# Side-chain chemistry at a nanobody–cupin interface

A protein surface that mixes charges, exposed loop backbone and hydrophobic side chains poses a problem of compensation: any polar group stripped of water needs a new partner, and any nonpolar group must fit the space available. The site studied here, on a cupin from Sphingobacteriaceae, was such a surface. The binder was a 119-residue nanobody (VHH).

Target sequence: MIIKEVLAQLAESQTGPIIKVLERGDQFKVIVLAFKKEMVLRAHQTPLKTKLVVIEGKVSYKEAGRLVVLDQFDDLEIPKKVLHSVEAIADSICLLIQSQEADKS

Starting nanobody: EVQLVESGGGLVQPGGSLRLSCAASGFDLEYYLISWVRQAPGKGLEWVSYILPVLDSKNYADSVKGRFTISRDNSKNTLYLQMNSLRAEDTASYYCARDAGRRSGYDVWGQGTLVTVSS

A model of the two together, with the target as the first chain:
């Protein structure tokens, strides 16, 4: 019941968004990302191809030169090695779907 | 009780290296955004680096890119900062801090560890 656990932890959180692995395979992982309004996943980058999907709520995705507001059921592909951040405009539940690359990436 | 405790600071010559540790207790480090922040003598706080929870995605201040590496060992509940090619300007007290998850602020701080870069 990972999503229910994440929501229960978020309701009790005094510190920040909750991030947990929902599912992991050999070449991918799916991560649950949950925010209260105004929480921020601060600027970061990853070598992995990542898709952000909004299951509930509304978030602002920001990278250099681009800001995209994502509503429920919107998705956005995040390019590799691009610095970006995500801010919750409302209480939100998102999925991050990451594709693993072969060694030496 | 939630704690962060830094260690590994010391005196080092320019061009040298140090590895800082930040041991967490009372919570699972993997699931929180943790930053390294530093304060040079007589100056304000300067963000250095952080690692995202679960994702291991990282970010660095421009002043340290290519010289510093943040990492996390979840089995030891410990965060690290490997500092290479140290400069006099890196002299500061270094803190690890847990991000509150809002636009600003940290809700748990370590006591800091002093790094002095001097010939």
């Amino acid at each position: 019941m990972i999503i229910k656990e994440v929501l229960a932890q978020l309701a009790e959180s005094q510190t920040g968004p909750i991030i947990k692995v929902l599912e992991r395979g050999d070449q991918f992982k799916v991560i649950v990302l949950a925010f209260k309004k105004e929480m921020v996943l601060r600027a970061h980058q990853t070598p992995l191809k990542t898709k952000l999907v909004v299951i509930e709520g509304k978030v602002s995705y920001k990278e250099a030169g681009r800001l995209v507001v994502l509503d429920q059921f919107d998705d956005l592909e995040i390019p590799k090695k691009v610095l970006h951040s995500v801010e919750a405009i409302a209480d939100s539940i998102c999925l991050l779907i990451q594709s693993q690359e072969a060694d030496k990436s | 009780e939630v704690q962060l405790v830094e260690s590994g600071g010391g005196l080092v010559q320019p061009g040298g290296s140090l590895r800082l540790s930040c041991a967490a207790s009372g919570f699972d480090l993997e699931y929180y955004l943790i930053s390294w922040v530093r304060q040079a003598p007589g100056k304000g706080l300067e963000w250095v680096s952080y690692i995202l929870p679960v994702l291991d995605s990282k970010n660095y201040a421009d002043s340290v890119k290519g010289r510093f590496t943040i990492s996390r060992d979840n089995s030891k509940n410990t965060l690290y900062l490997q500092m290479n090619s140290l400069r006099a300007e890196d002299t500061a007290s270094y803190y690890c801090a847990r991000d509150a998850g809002r636009r600003s602020g940290y809700d748990v701080w370590g006591q800091g560890t002093l790094v002095t870069v001097s010939s």

All structures and binding outcomes described here were computed, and none was measured. Residues are numbered sequentially along each chain, not by an antibody scheme. Each candidate carried one or more swaps in the binder and was compared with the parent, the best design up to that point. The starting nanobody could not be placed on the target with confidence.

## CDR3 and CDR1

The first candidate changed A to P at position 100, in CDR3, and its predicted affinity came out about even with the parent's. Proline restricts the backbone, but the binding geometry remained uncertain, and the swap was set aside.

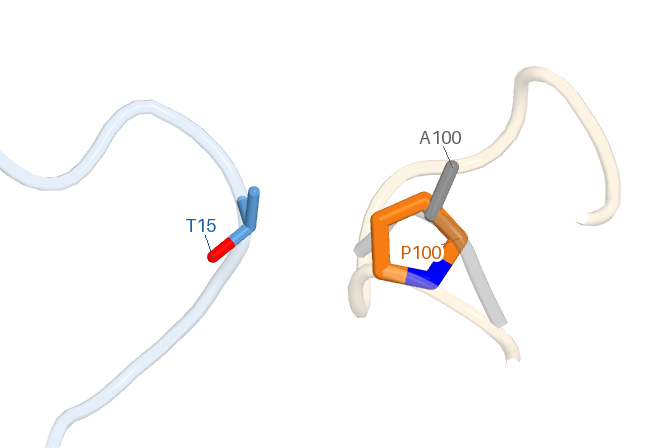
A to P at position 100 near target T15, with the old binder laid onto the new pose; close-ups show the old side chain in gray, the new in orange and target residues in blue. Each close-up shows one of several predicted models, with close polar atoms joined by dashes; the text goes by what most predictions agree on, which may be fewer bonds.

After G to P at position 101, the computed affinity was higher. A defined complex now emerged, although the proline only grazed target T15. Replacing flexible glycine may have helped by settling the shape of CDR3. This candidate became the parent.

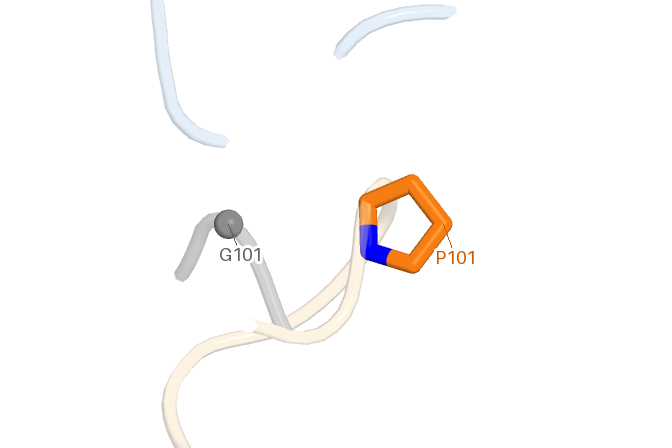
G to P at position 101, with the old binder laid onto the new pose and no target residue close enough to be drawn.

The swap of E to W at position 30, in CDR1, was predicted to be roughly affinity-neutral. Glutamate had formed a salt bridge with target R24, whereas tryptophan rested against target V21. A nonpolar contact apparently made up for an ionic one, and the parent kept E30.

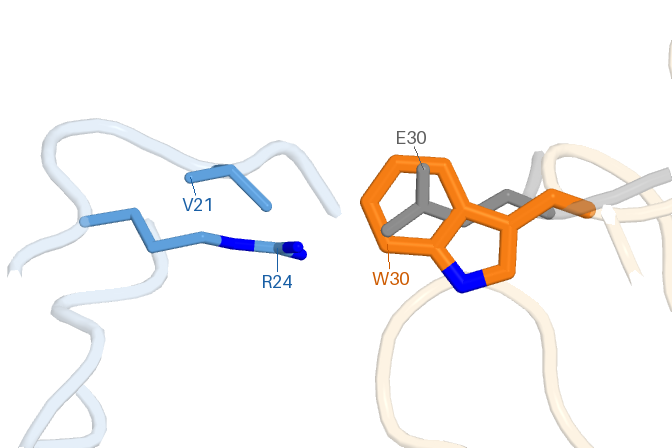
E to W at position 30, with target V21 and R24.

With R to L at position 102, the binder was expected to hold the target more loosely than the parent did. The CDR3 arginine had paired with E12 on a target helix. Leucine could not supply that charge, and the complex became uncertain, suggesting that this parent relied on the salt bridge.

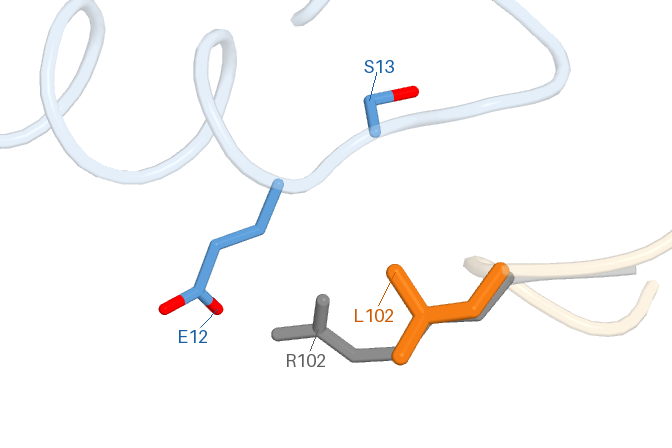
R to L at position 102, with target E12 and S13.

## CDR2 and its neighbouring loops

The next candidate combined L to V at position 33, Y to R at 50, L to M at 52 and R to K at 103. Per the model, it probably impaired recognition severely. In CDR2, Y50 had lain against target R42 and hydrogen-bonded to the backbone of A43, while L52 had met target L41 and H44. Binder L33 and R103 had only brushed target R42 and T15, respectively. No reliable placement survived. An arginine facing R42 could have been repulsive, but the swaps were not separated.

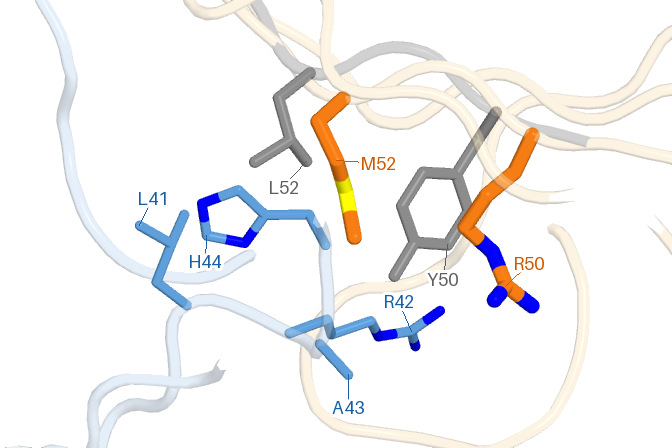
L to M at position 52 and Y to R at 50, with target L41, R42, A43 and H44.

A candidate with Y to D at position 50, D to Q at 56, A to I at 100 and R to Y at 102 came out far behind the parent in predicted affinity. It removed the ring beside target R42 and the charges that paired binder D56 with target K29 and binder R102 with target E12. Binder A100 had made only marginal contact with target T15. The model found no dependable arrangement, and any of these changes could have contributed.

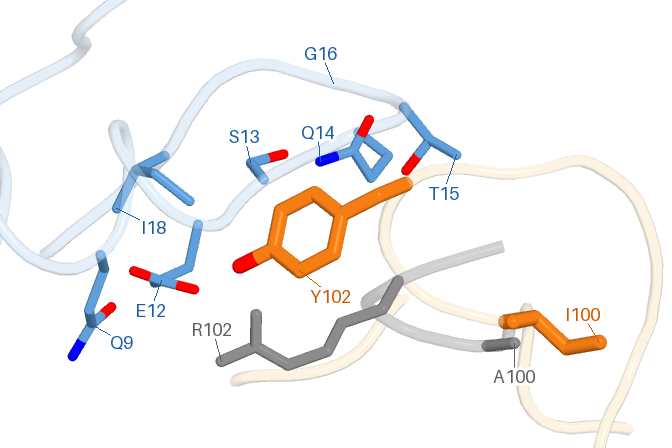
R to Y at position 102 and A to I at 100, laid onto the earlier design's pose, with target residues including E12, S13, Q14 and T15.

After D to F at position 56 alone, the modelled affinity was lower. Besides pairing with target K29, the aspartate had touched target L48 and bonded through its backbone to T46. With phenylalanine the complex lost definition, perhaps because a large ring was hard to accommodate beside this target loop.

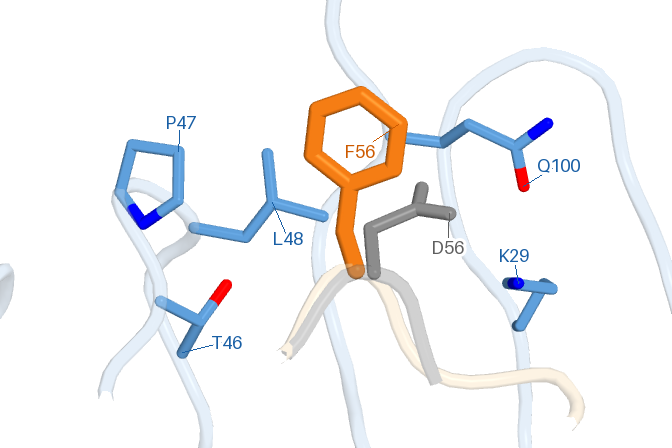
D to F at position 56, with target K29, T46, P47 and L48.

## Around target R42, H44 and E12

The swap of D to E at position 99, in CDR3, was computed to be affinity-enhancing. Both acids formed a salt bridge with target R42, so the contacts alone did not explain the gain. The extra methylene may have let the carboxylate reach its partner with less strain. E99 was carried forward.

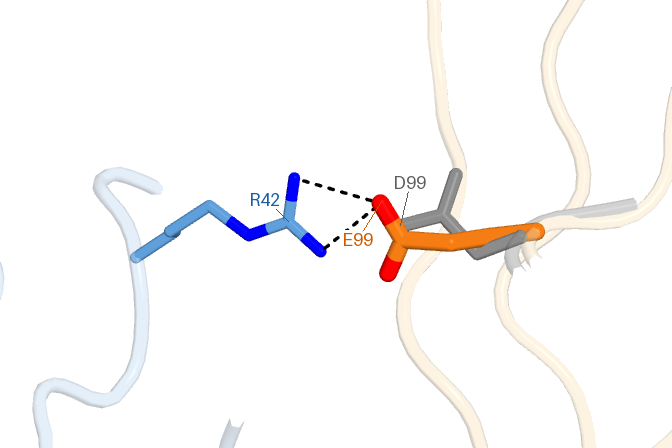
D to E at position 99, with target R42.

With L to V at position 52, the binder was predicted to hold on far more loosely than the parent. Leucine had reached target L41 and H44, and the valine variant could not be positioned reliably. Valine is shorter and branches nearer the backbone, so hydrophobicity without the appropriate shape seemed insufficient here.

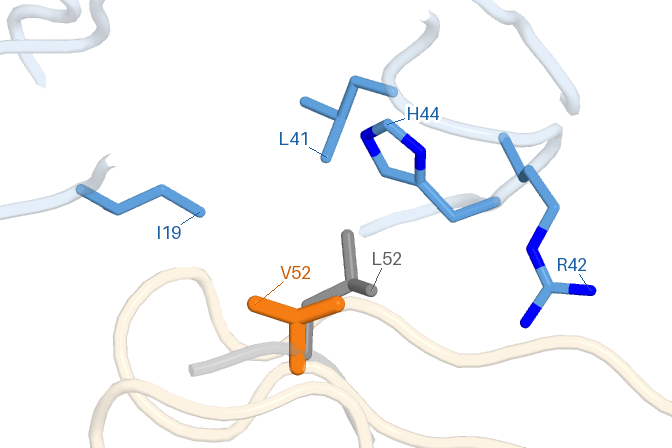
L to V at position 52, with target I19, L41, R42 and H44.

Another candidate joined L to I at position 55, D to Y at 56, N to L at 59 and R to F at 103. According to the model, recognition was probably greatly impaired. Binder L55 had nestled among target strand residues I19, I31 and L96, D56 had adjoined target T46 and L48, and N59 had hydrogen-bonded to the backbone of target A43, which a leucine side chain cannot do. Binder R103 had scarcely reached target T15. The complex became unresolved, with no single swap identifiable as the cause.

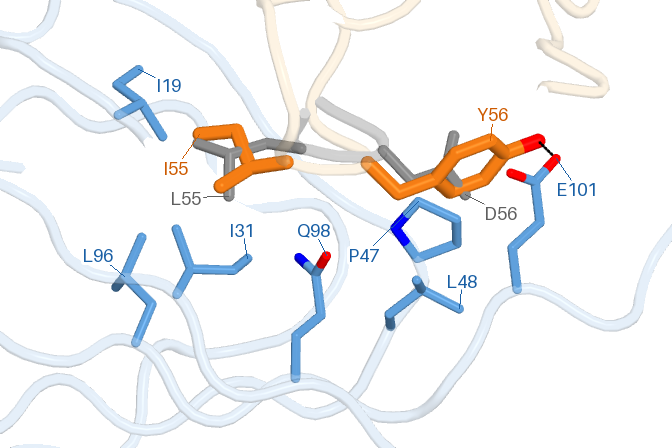
L to I at position 55 and D to Y at 56, with target residues including I19, I31, L48 and L96.

Tested alone, R to Y at position 102 came out far behind the parent in computed affinity. Arginine had engaged both the carboxylate and the backbone of target E12, and tyrosine left no trustworthy complex. As with leucine, an uncharged replacement was apparently a poor exchange in this setting.

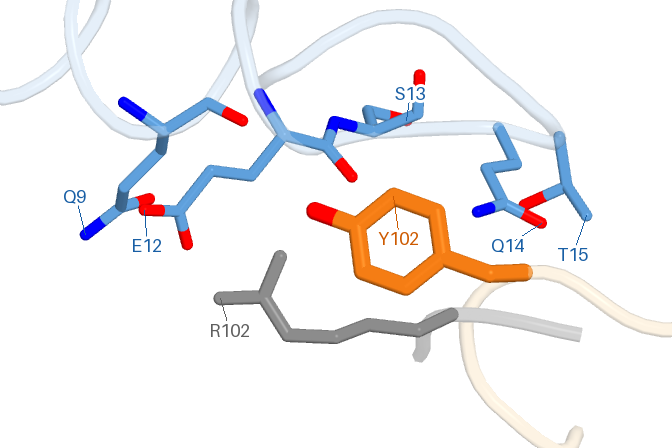
R to Y at position 102, laid onto the earlier design's pose, with target Q9, E12, S13, Q14 and T15.

## The target loop from R42 to L48

After S to D at position 57, in CDR2, the predicted affinity was lower. Serine had simply rested on target H44. Aspartate hydrogen-bonded to target H44, T46 and Q98 and also touched Q45, but the backbone bond from binder D56 to T46 disappeared. The new bonds may not have repaid that loss and the cost of desolvating a carboxylate.

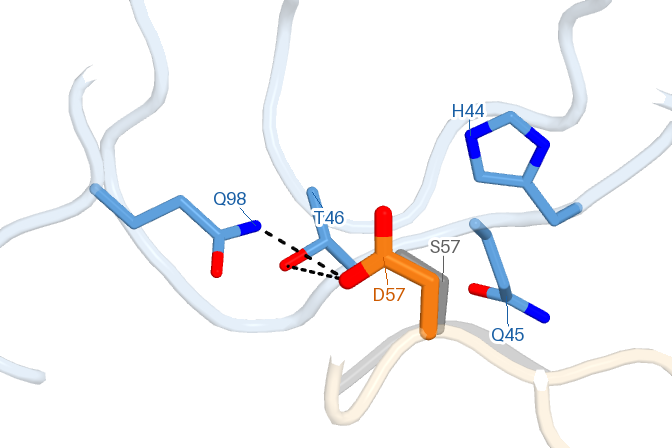
S to D at position 57, with target H44, Q45, T46 and Q98.

The combination of L to F at position 33, D to V at 56, K to T at 58 and R to L at 102 was predicted to enhance affinity, and it became the parent. F33 lay against target R42, which leucine had only skimmed. V56 retained the backbone bond to target T46 and added P47 to the contact with L48, while T58 preserved the main-chain pairing with target Q45. L102 gave up the E12 salt bridge, instead touching target S13 and pairing backbones with Q14.

Elsewhere, binder Y31 gained contacts along target I19 to V21, while binder L52 left L41 and H44, and binder P53 left I19. No swap could take sole credit. Since L102 alone had been unfavourable in an earlier parent, its effect probably depended on the surrounding sequence.

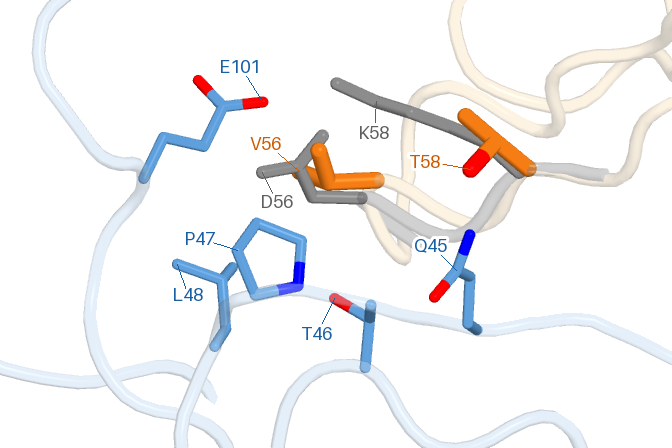
D to V at position 56 and K to T at 58, with target Q45, T46, P47 and L48.

With F to T at position 33, Y to S at 50, P to L at 53 and L to M at 102, the binder was expected to hold the target far more loosely. T33 hardly reached target R42, and S50 made no lasting contact. L53 grazed target K29, where proline had had no steady partner. M102 brushed target E12 and T15 without leucine's contacts to S13 and Q14. Binder L55 gained target I19 and L41, while Y31 lost I19. Removing both rings beside R42 was a plausible, though unisolated, cause.

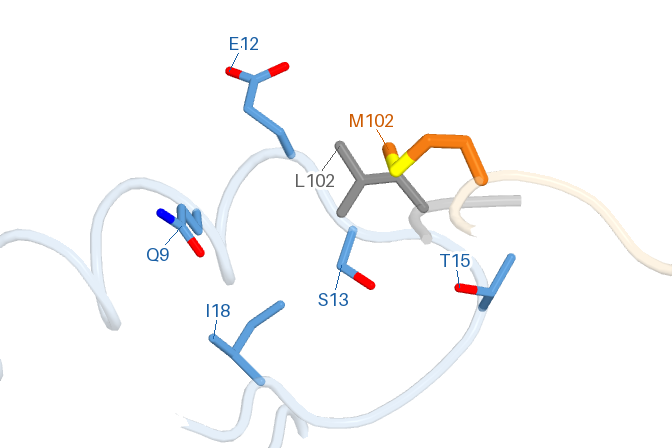
L to M at position 102, with target Q9, E12, S13, T15 and I18.

A further candidate carried Y to T at position 31, Y to F at 50, T to I at 58 and A to N at 100. Per the model, it probably enhanced recognition, and it replaced the parent. F50 lost tyrosine's hydrogen bond to target A43 but lay against both R42 and H44, suggesting that the ring mattered more than the hydroxyl. I58 kept the backbone pairing with target Q45, N100 lightly touched target T15, and binder L55 gained contact with target Q98. T31 retained only a faint contact with target I19, so tyrosine's wider contacts there were dispensable in this combination.

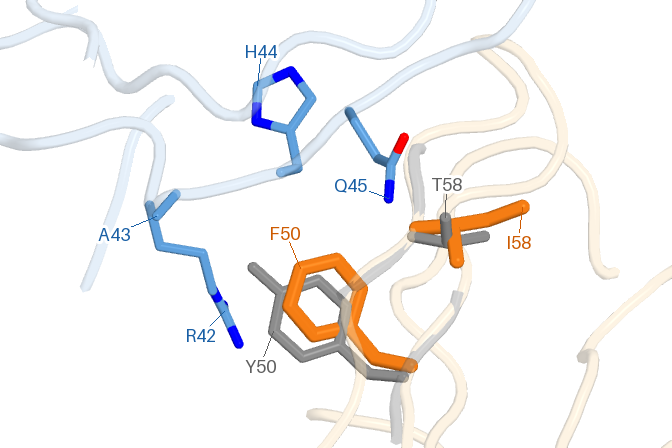
Y to F at position 50 and T to I at 58, with target R42, A43, H44 and Q45.

## Backbone contacts in CDR3 and CDR2

The variant with P to L at position 101 came out behind the parent in modelled affinity. Proline had lightly touched target S13, T15 and I18. Leucine formed a backbone hydrogen bond to T15, but the distant contact between binder L55 and target Q98 was lost. Both glycine and leucine had thus fared worse than proline, consistent with a benefit from loop rigidity.

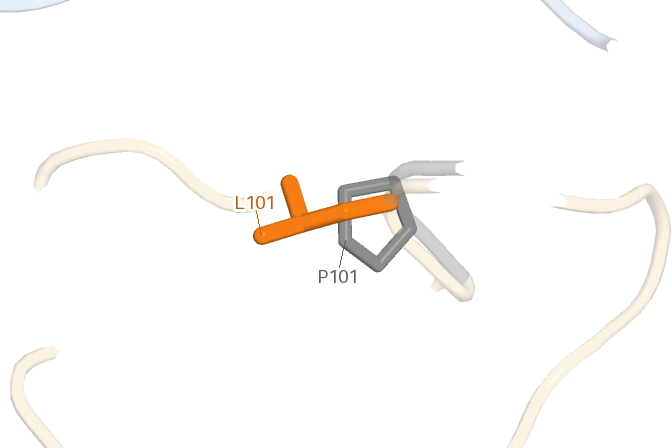
P to L at position 101, with no target residue close enough to be drawn.

After I to S at position 58, the predicted affinity was much lower, although the backbone pairing with target Q45 persisted. Binder L55 lost its backbone bonds to target T46 and Q98, and L102 left target S13, while binder L52 and P53 regained their earlier contacts. Lysine, threonine and isoleucine had all supported the Q45 pairing too, so that bond did not explain the difference. A side chain larger than serine may have helped to seat CDR2.

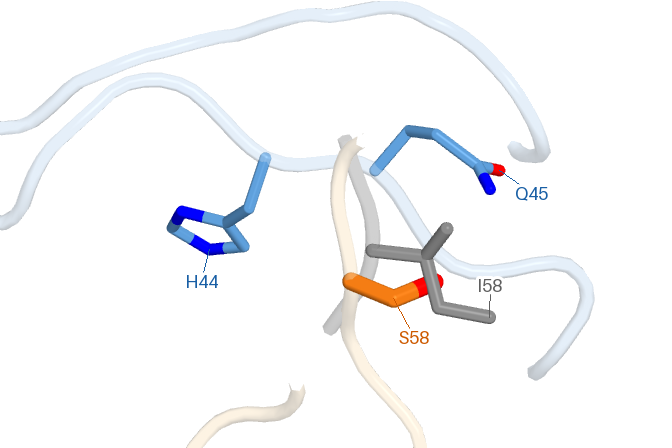
I to S at position 58, with target H44 and Q45.

## What the target asks of a binder

The best design was the parent that introduced T31, F50, I58 and N100, having inherited F33, V56, E99, P101 and L102. It was predicted to bind far better than the starting nanobody, with a confidently modelled interface.

Final nanobody: EVQLVESGGGLVQPGGSLRLSCAASGFDLETYFISWVRQAPGKGLEWVSFILPVLVSINYADSVKGRFTISRDNSKNTLYLQMNSLRAEDTASYYCARENPLRSGYDVWGQGTLVTVSS

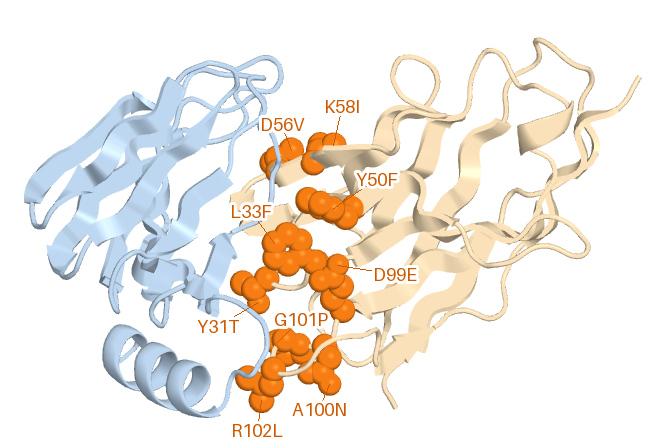
The whole final complex, with the target in pale blue, the binder in pale orange and side chains that differ from the start as orange spheres.

The predictions favoured surrounding target R42 with aromatic rings at binder positions 33 and 50 and a glutamate at 99. They also favoured a CDR2 that followed the adjoining target loop, with N59 bonded to the A43 backbone, a small neutral S57 against H44, I58 paired with Q45, and a compact V56 beside T46, P47 and L48. Binder L55 supplied a hydrophobic contact with target I31 and L96, and the V54 backbone bonded to target K29. Several of these residues were never varied alone, so their individual roles remained inferences.

In CDR3, the model preferred proline at 101. Position 102 was best left as arginine until accompanying swaps allowed leucine to lie against target E12 and S13. Position 30 accepted either glutamate or tryptophan. Framework R72 remained near the like-charged target K29, a possible liability that went untested.

The predictions disfavoured valine at 52, a bulky aromatic at 56, aspartate at 57, serine at 58 and tyrosine at 102, as well as combinations that removed the rings beside R42. Overall, they favoured well-fitted side chains and preserved backbone pairing over the mere addition of hydrogen bonds.